Mutating a nanobody against an archaeal TFIIB cyclin-like domain

The target is a transcription factor TFIIB cyclin-like domain-containing protein from a Candidatus Bathyarchaeota archaeon, and the sequence used may be a single domain of it. The binder is a nanobody of 125 residues.

Target sequence: MSELELSAECHKTAKKIIKIAEIRGLTSGRGPTGVCAAAIYAASILSEERRTQRAIAKTSQVTEVTVRNRFQELIENLDLGIKGRQSSN

Starting nanobody: QVQLQESGGGLVQAGGSLRLSCAASGRTSSLDAMGWFRQAPGKEREFVATISWEDGITYYTDSVKGRFTISRDNAKNTVYLQMNSLKPDDTAVYYCAAAEPGKSRPREESSYNYWGQGTQVTVSS

Co-folded model of the target and the binder:
Amino acid sequence: MSELELSAECHKTAKKIIKIAEIRGLTSGRGPTGVCAAAIYAASILSEERRTQRAIAKTSQVTEVTVRNRFQELIENLDLGIKGRQSSN
Amino acid sequence: QVQLQESGGGLVQAGGSLRLSCAASGRTSSLDAMGWFRQAPGKEREFVATISWEDGITYYTDSVKGRFTISRDNAKNTVYLQMNSLKPDDTAVYYCAAAEPGKSRPREESSYNYWGQGTQVTVSS
């Protein structure tokens, strides 16, 4: 969080997403670090404080692919109000 | 260095449609987002819409939501703004803008590093 310089509001949003993901069983399987990174990415979208998947992956010590895959799981399984599937590519 | 070129502006009657295009050239592989701002005479330039390169997430100003659609053609490094149900209040010079990767706020002009020359859109009543 500190290396990304995200606001307290964004941090709160990320924590809410992580808690909901835990309740919904989306944190089981591969380590919680990937879900946390994806939650930060989703929070940056909602708070309109954009960071790249690469920057978040680097800070969280996960791959960009992990961030993207976990992000897709979050937006498909949680009602976050994020609609990123309009363009096919 | 990135160069942006807008096209598609013109005169249209209220209720009509226009499609704006913005082609990016140069070092386009380093772009994070592209979008549109507009400036009506005597007013500050305002945010219209933006699309993120890596996830396709879009943001719109409230007054265009449901009427304008921003999209991207990955192969052509081009973004489009489809403007439907146009109103006289949409009359403005429309500017294409592009952002490099980093910390950004999609609605803020300061997040955008490159700007086109603008294309005039005039909506008659």

The site on the target includes a charged loop running from Glu48 to Thr52, helical residues such as Tyr41, Ile45 and Gln53, the stretch from Glu3 to Glu5, and a loop from Ile82 to Arg85. The nanobody meets it mainly through CDR2 and CDR3. Residues are numbered sequentially along each chain, not by an antibody scheme.

All structures and changes in binding described here are computed predictions, with no measurement to confirm them. Each variant is built on and compared with the template, meaning the best design so far, and its mutations are carried forward only if it ranks better.

1. Y59T replaces a CDR2 tyrosine that hydrogen-bonds to the backbone of target Ile45 and lies against Glu48 and Arg50. Predicted binding is greatly reduced, and the variant cannot be placed reliably on the target. Threonine is probably too short to span the gap that the aromatic ring fills.

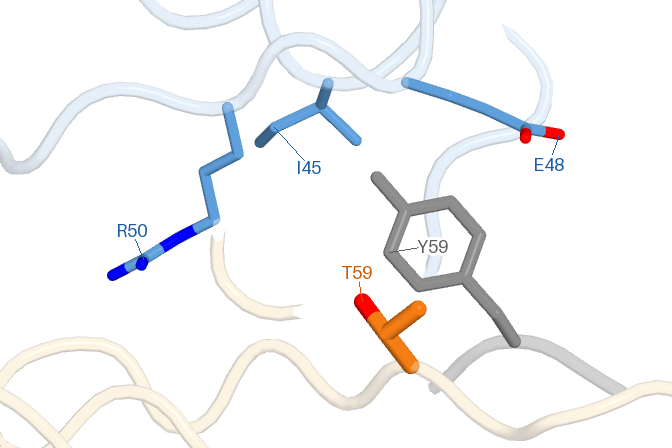
Y59T is shown with the old side chain in gray, the new one in orange, and target Ile45, Glu48 and Arg50 in blue. The close-ups each come from a single predicted structure, whose polar contacts are dashed; a bond that most other predictions lack is treated as absent in the text.

2. S104T adds a methyl group to a CDR3 serine whose backbone hydrogen-bonds to the backbone of target Arg50. The variant ranks better and becomes the template. Thr104 makes the same bond, while binder Asp55 stops packing against target Tyr41, so the contacts do not explain the gain.

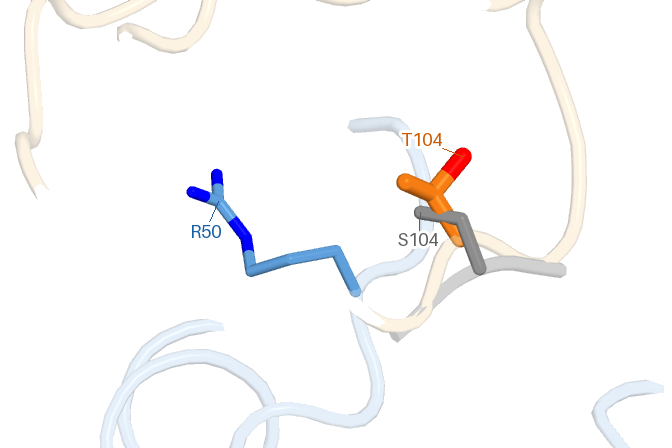
S104T is shown beside target Arg50.

3. K103F puts an aromatic ring in place of a CDR3 lysine that forms a salt bridge with target Glu5 and rests against both Glu5 and Arg51. This is expected to be a far weaker binder. No dependable complex emerges, and the loss of the charge pair is one plausible cause.

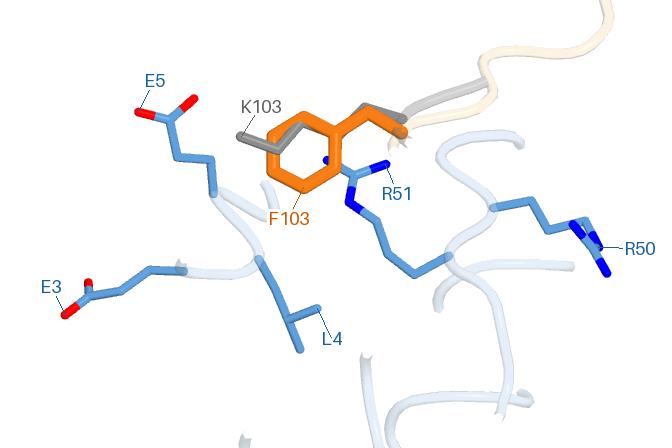
K103F appears with target Leu4, Glu5 and Arg51.

4. Y59S tries serine in place of the tyrosine that contacts target Ile45, Glu48 and Arg50. Predicted affinity is much lower, with no convincing binding mode. Serine and threonine both retain a hydroxyl, which suggests that this group is of little use without the ring's reach and surface.

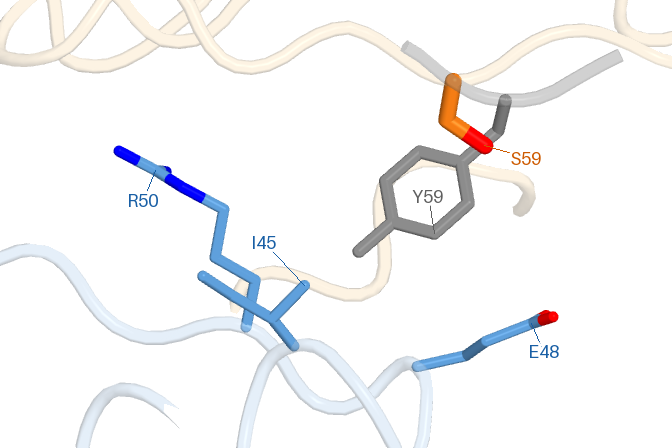
Y59S appears with target Ile45, Glu48 and Arg50.

5. G56D gives an acidic side chain to a CDR2 glycine that has no steady contact with the target. Predicted binding is essentially unchanged, so the template keeps its glycine. Asp56 does lie against target Arg85 and form a salt bridge, but the cost of stripping water from the two charges may cancel the benefit.

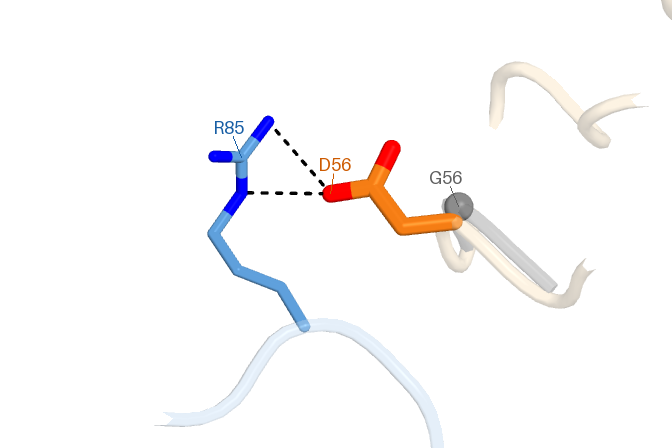
G56D is shown with target Arg85.

6. T104V swaps a hydroxyl for a methyl group on the residue that pairs with the backbone of target Arg50. The mutation is predicted to be tolerated but brings no gain, and Thr104 stays. Val104 keeps the hydrogen bond, as is reasonable for a contact made through the main chain.

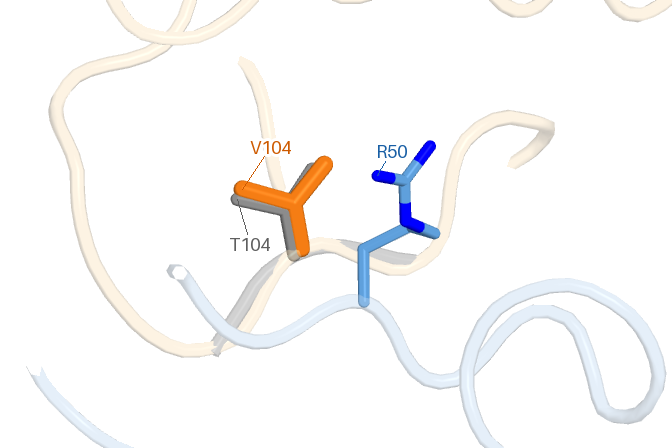
T104V is drawn next to target Arg50.

7. D55V, Y59N, P106I and R107N alter CDR2 and CDR3 together. Binder Asp55 hydrogen-bonds to target Tyr41 and pairs with Arg50, and binder Arg107 pairs with target Glu48. Binder Tyr59 and Pro106 both lie against target Glu48 and Arg50. The variant ranks far worse and has no reliable placement. Removing salt bridges and reshaping the packing at once is a likely cause, though the blame cannot be divided.

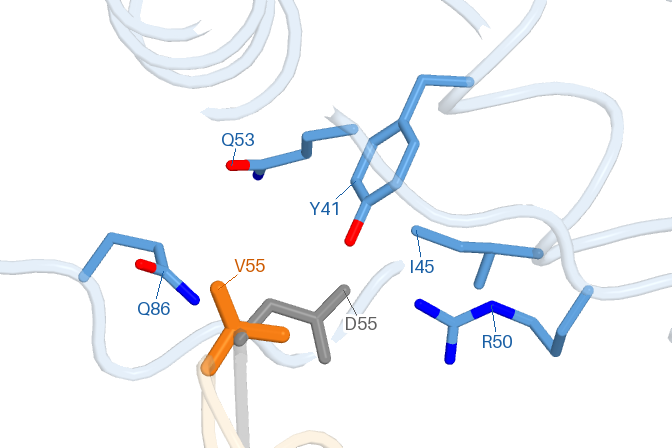
D55V is overlaid on the template's pose, with target Tyr41, Arg50 and Gln53.

8. E54Y, Y59R, P101N and R105H are made together. Binder Glu54 hydrogen-bonds to target Tyr41 and the Gln53 backbone, and lies against both residues and Thr52. Binder Tyr59 contacts target Ile45, Glu48 and Arg50, while binder Pro101 and Arg105 only graze the charged loop. The set is predicted to be severely damaging, and the bound arrangement is uncertain. Judging by variants 1 and 4, losing Tyr59 could be enough.

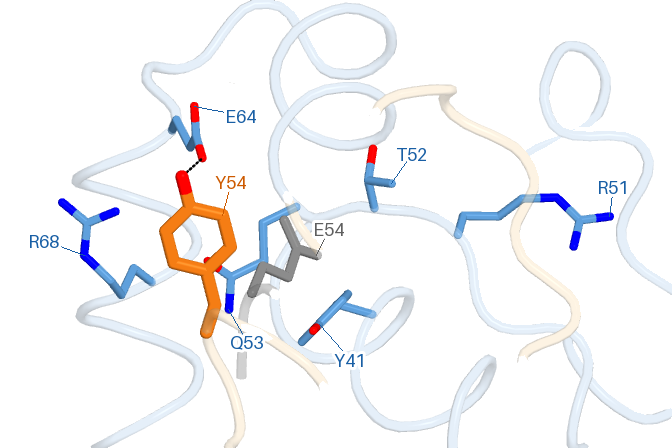
E54Y is shown among target Tyr41, Thr52, Gln53 and Glu64.

9. E54W, P101Q, G102Y and K103I replace binder Glu54, which bonds to target Tyr41 and Gln53, and binder Lys103, which pairs with target Glu5. The binder's Pro101 and Gly102 make only glancing contact with the charged loop. Predicted binding is sharply reduced, and no trustworthy complex results. Lost polar contacts and added bulk may both contribute.

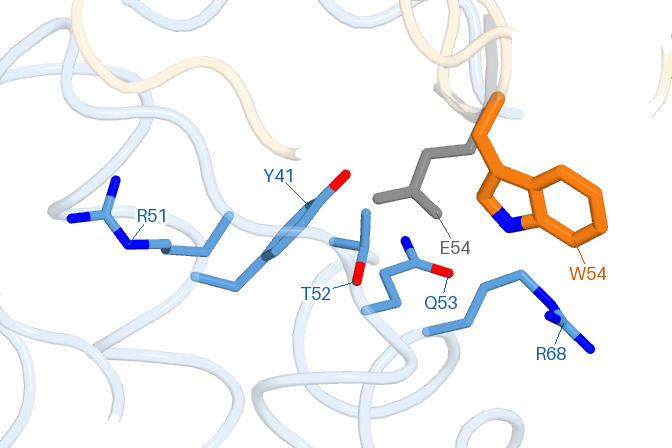
E54W is superimposed on the template's pose, near target Tyr41, Thr52 and Gln53.

10. T104Y places a large ring on the residue whose backbone bonds to target Arg50. The variant ranks about level with the template and is not kept. Tyr104 preserves the bond and adds packing against Arg50, but binder Lys103 loses its packing on target Glu5 and sits near the like charge of target Arg51. These effects may offset each other.

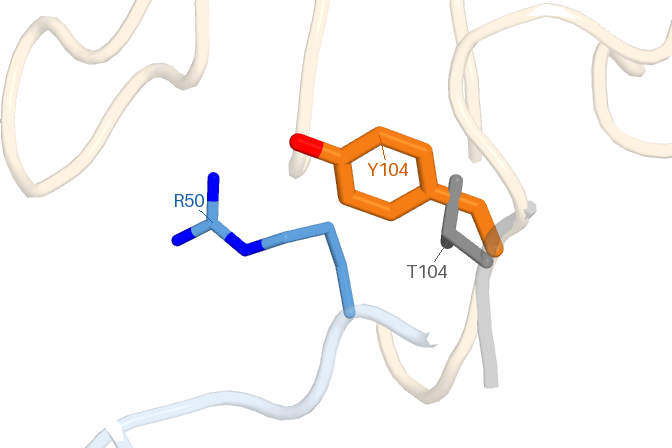
T104Y appears alongside target Arg50.

11. P101I, G102T, T104S and P106V all fall in CDR3. Binder Pro101 and Gly102 brush the charged loop, Thr104 bonds to its backbone, and Pro106 rests on target Glu48 and Arg50. Predicted affinity is far lower, with no well-defined binding mode. The set undoes the earlier gain at position 104, and replacing two prolines and a glycine probably alters the shape of CDR3.

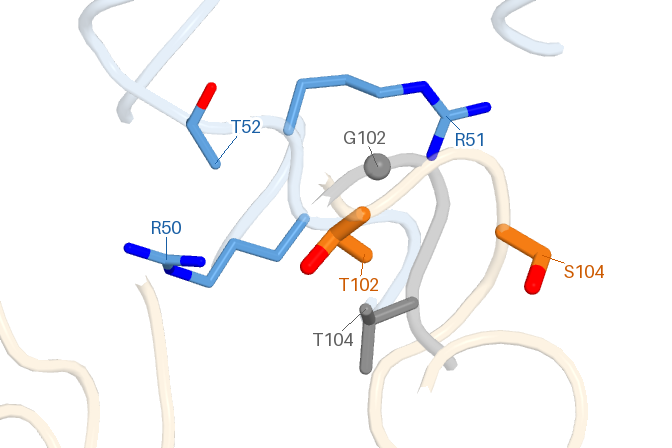
T104S and G102T are shown with target Arg50, Arg51 and Thr52.

12. E54G removes the side chain that sits among target Tyr41, Thr52 and Gln53. A much weaker binder is expected. Gly54 makes no lasting contact with the target, which suggests that the glutamate's hydrogen bonds and packing contribute substantially.

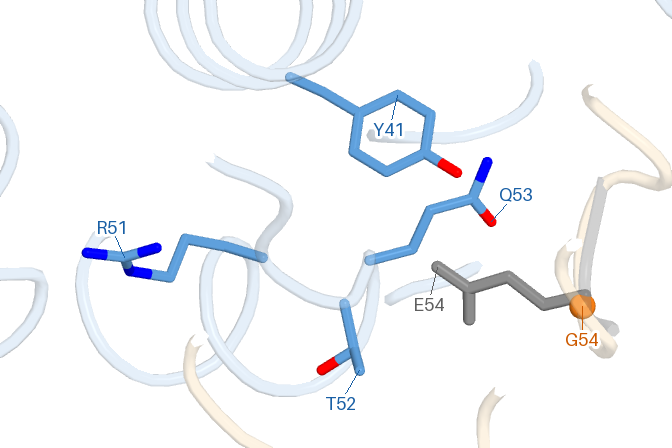
E54G is drawn with target Tyr41, Thr52 and Gln53.

13. G102W puts the largest side chain on a glycine that lightly touches target Arg50, Arg51 and Thr52. The variant ranks worse. Trp102 lies against Arg50 and Arg51, but binder Lys103 loses its packing on target Glu5. The new contacts may not repay the disturbance to a loop that favors glycine here.

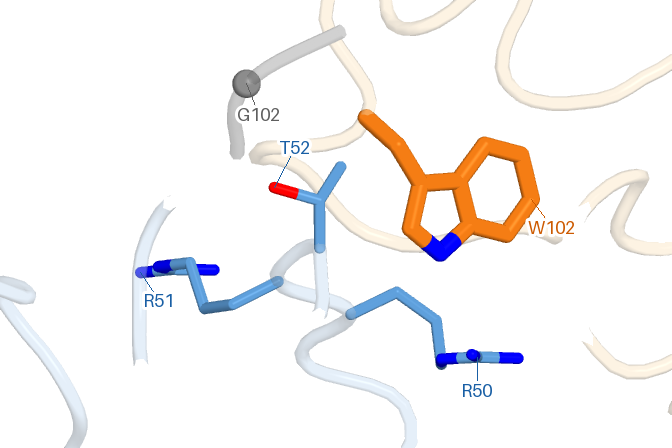
G102W appears beside target Arg50, Arg51 and Thr52.

14. K103E reverses the charge of the lysine that pairs with target Glu5 and touches Arg51. The mutation is predicted to be highly damaging, and the nanobody finds no clear position on the target. A glutamate would probably repel Glu5 where lysine attracts it.

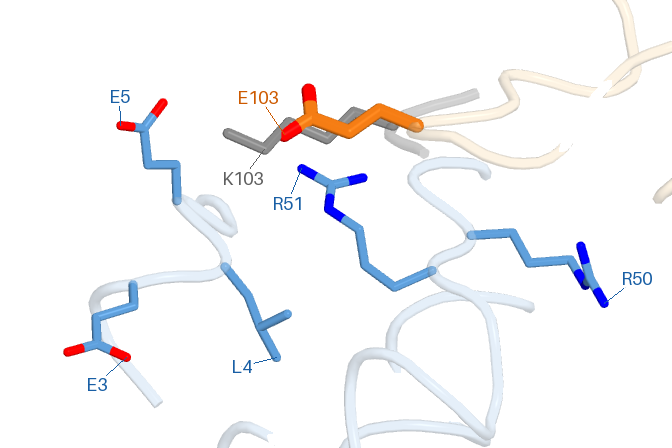
K103E is shown with target Glu3, Glu5 and Arg51.

15. S52N, E54L, D55G and R107Y replace a serine that skims target Arg50, along with three charged residues. Binder Glu54 and Asp55 both hydrogen-bond to target Tyr41, and binder Asp55 and Arg107 form salt bridges with target Arg50 and Glu48, respectively. Predicted binding is greatly reduced, leaving no reliable structure to inspect. The combined loss of polar contacts is a reasonable explanation.

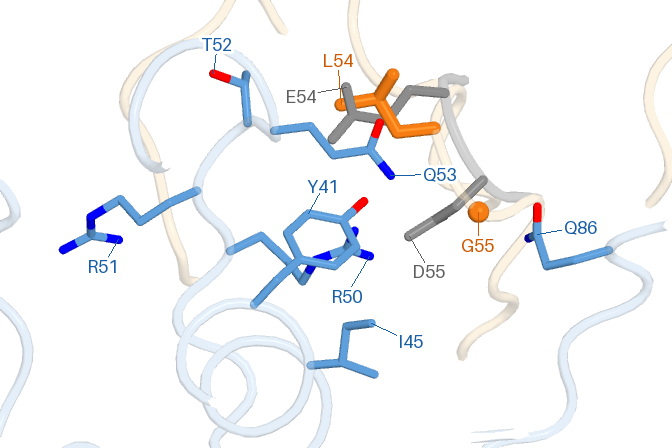
E54L and D55G are laid onto the template's pose, with target Tyr41, Arg50 and Gln53.

16. E54R puts a long, positive side chain in place of the glutamate that engages target Tyr41, Thr52 and Gln53. Predicted affinity is lower. Arg54 trades those contacts for a main-chain hydrogen bond with target Ser87, and binder Ser52 gains a hydrogen bond to target Arg50. Partial compensation may be why the loss is smaller than with glycine.

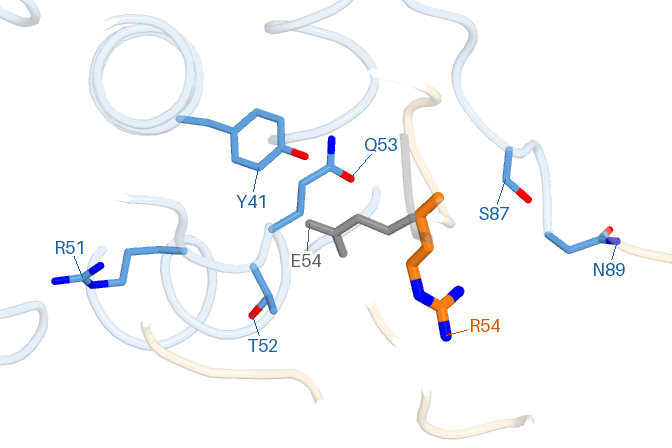
E54R is drawn with target Tyr41, Gln53 and Ser87.

17. A33M, S52V, W53L and K103F span all three CDRs. Binder Ala33 and Trp53 have no steady target contact, Ser52 grazes target Arg50, and binder Lys103 pairs with target Glu5 and touches Arg51. Predicted binding is improved, and all four mutations enter the template.

Met33 and Val52 now press against target Arg50, Phe103 lies on target Leu4, Glu5 and Arg51, and Leu53 has no steady contact. Target Arg50 forms salt bridges with binder Asp32 and Glu54 in place of Asp55. Binder Glu54 leaves target Tyr41, against which Asp55 packs again. A closer fit around Arg50 may drive the gain, but no single mutation can be credited. Since K103F alone ranks far worse, its effect appears to depend on its companions.

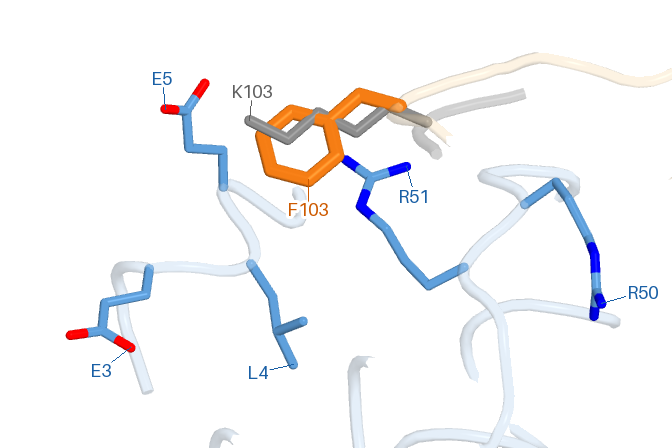
K103F is shown among target Leu4, Glu5, Arg50 and Arg51.

18. G56D is made on the new template, where the glycine just brushes target Lys83 and Gly84. The mutation is predicted to be advantageous and is carried forward. Asp56 rests against target Arg85 and forms a salt bridge, just as in variant 5, so this contact alone does not explain the different outcome. The rearranged interface may hold the pair more favorably.

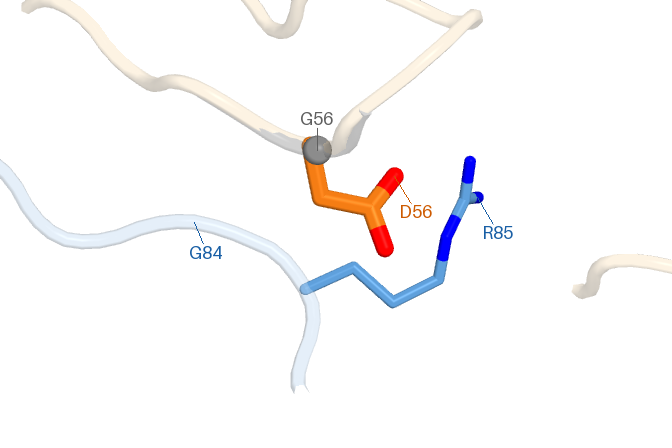
G56D appears with target Gly84 and Arg85.

19. D56G, T104V, R105Y and R107D are combined. Binder Asp56, Arg105 and Arg107 form salt bridges with target Arg85, Glu49 and Glu48, respectively, and binder Thr104 bonds to the backbone of target Arg50. The variant ranks far worse and cannot be positioned with confidence. Because T104V is tolerated on an earlier template, the likelier causes are the lost charge pairs and possible repulsion between Asp107 and target Glu48.

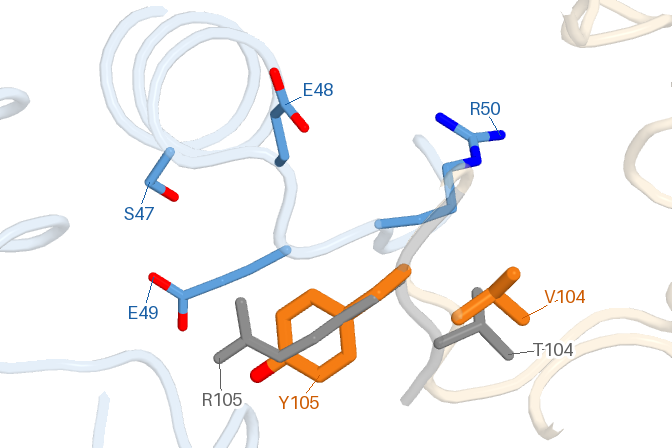
R105Y and T104V are overlaid on the template's pose, with target Glu48, Glu49 and Arg50.

The best design overall is variant 18, which carries A33M, S52V, W53L, G56D, K103F and S104T. It is expected to be a far stronger binder than the starting nanobody, and its interface is predicted with confidence.

Final nanobody: QVQLQESGGGLVQAGGSLRLSCAASGRTSSLDMMGWFRQAPGKEREFVATIVLEDDITYYTDSVKGRFTISRDNAKNTVYLQMNSLKPDDTAVYYCAAAEPGFTRPREESSYNYWGQGTQVTVSS

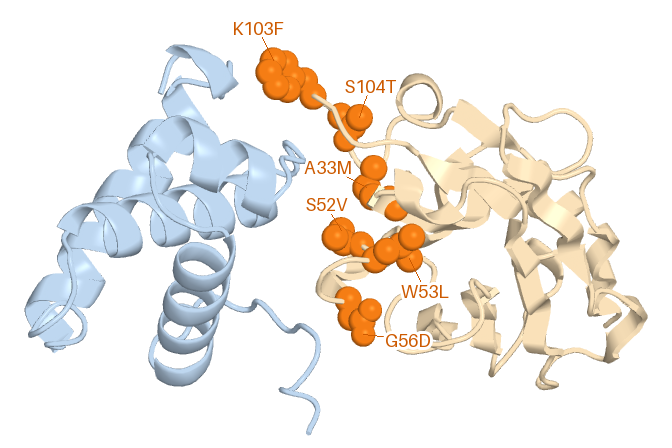
The final complex shows the target in pale blue and the binder in pale orange, with side chains that differ from the start as orange spheres.

The predictions favor a binder that surrounds target Arg50. In the final model, the binder does so with acidic side chains at 32 and 54, nonpolar packing from Met33, Val52 and Pro106, and a backbone hydrogen bond from position 104. There, threonine ranks above serine, and valine or tyrosine does about as well as threonine.

Around that center, the predictions favor complementary charges and fitted packing. Binder Arg105 and Arg107 meet target Glu49 and Glu48, binder Asp56 meets target Arg85, and binder Asp55 hydrogen-bonds to target Tyr41 and Gln53. The evidence for positions 55 and 105 to 107 is less direct, since they are mutated only in groups. Binder Tyr59 packs against target Glu48, and binder Ile57 against target Ile45 and Phe71. Position 103 suits lysine in the original setting, and phenylalanine when A33M, S52V and W53L accompany it.

The changes to avoid, on these predictions, are a small side chain at binder position 59, glycine or arginine at 54, tryptophan at 102, glutamate at 103, and the removal of several salt bridges without replacement.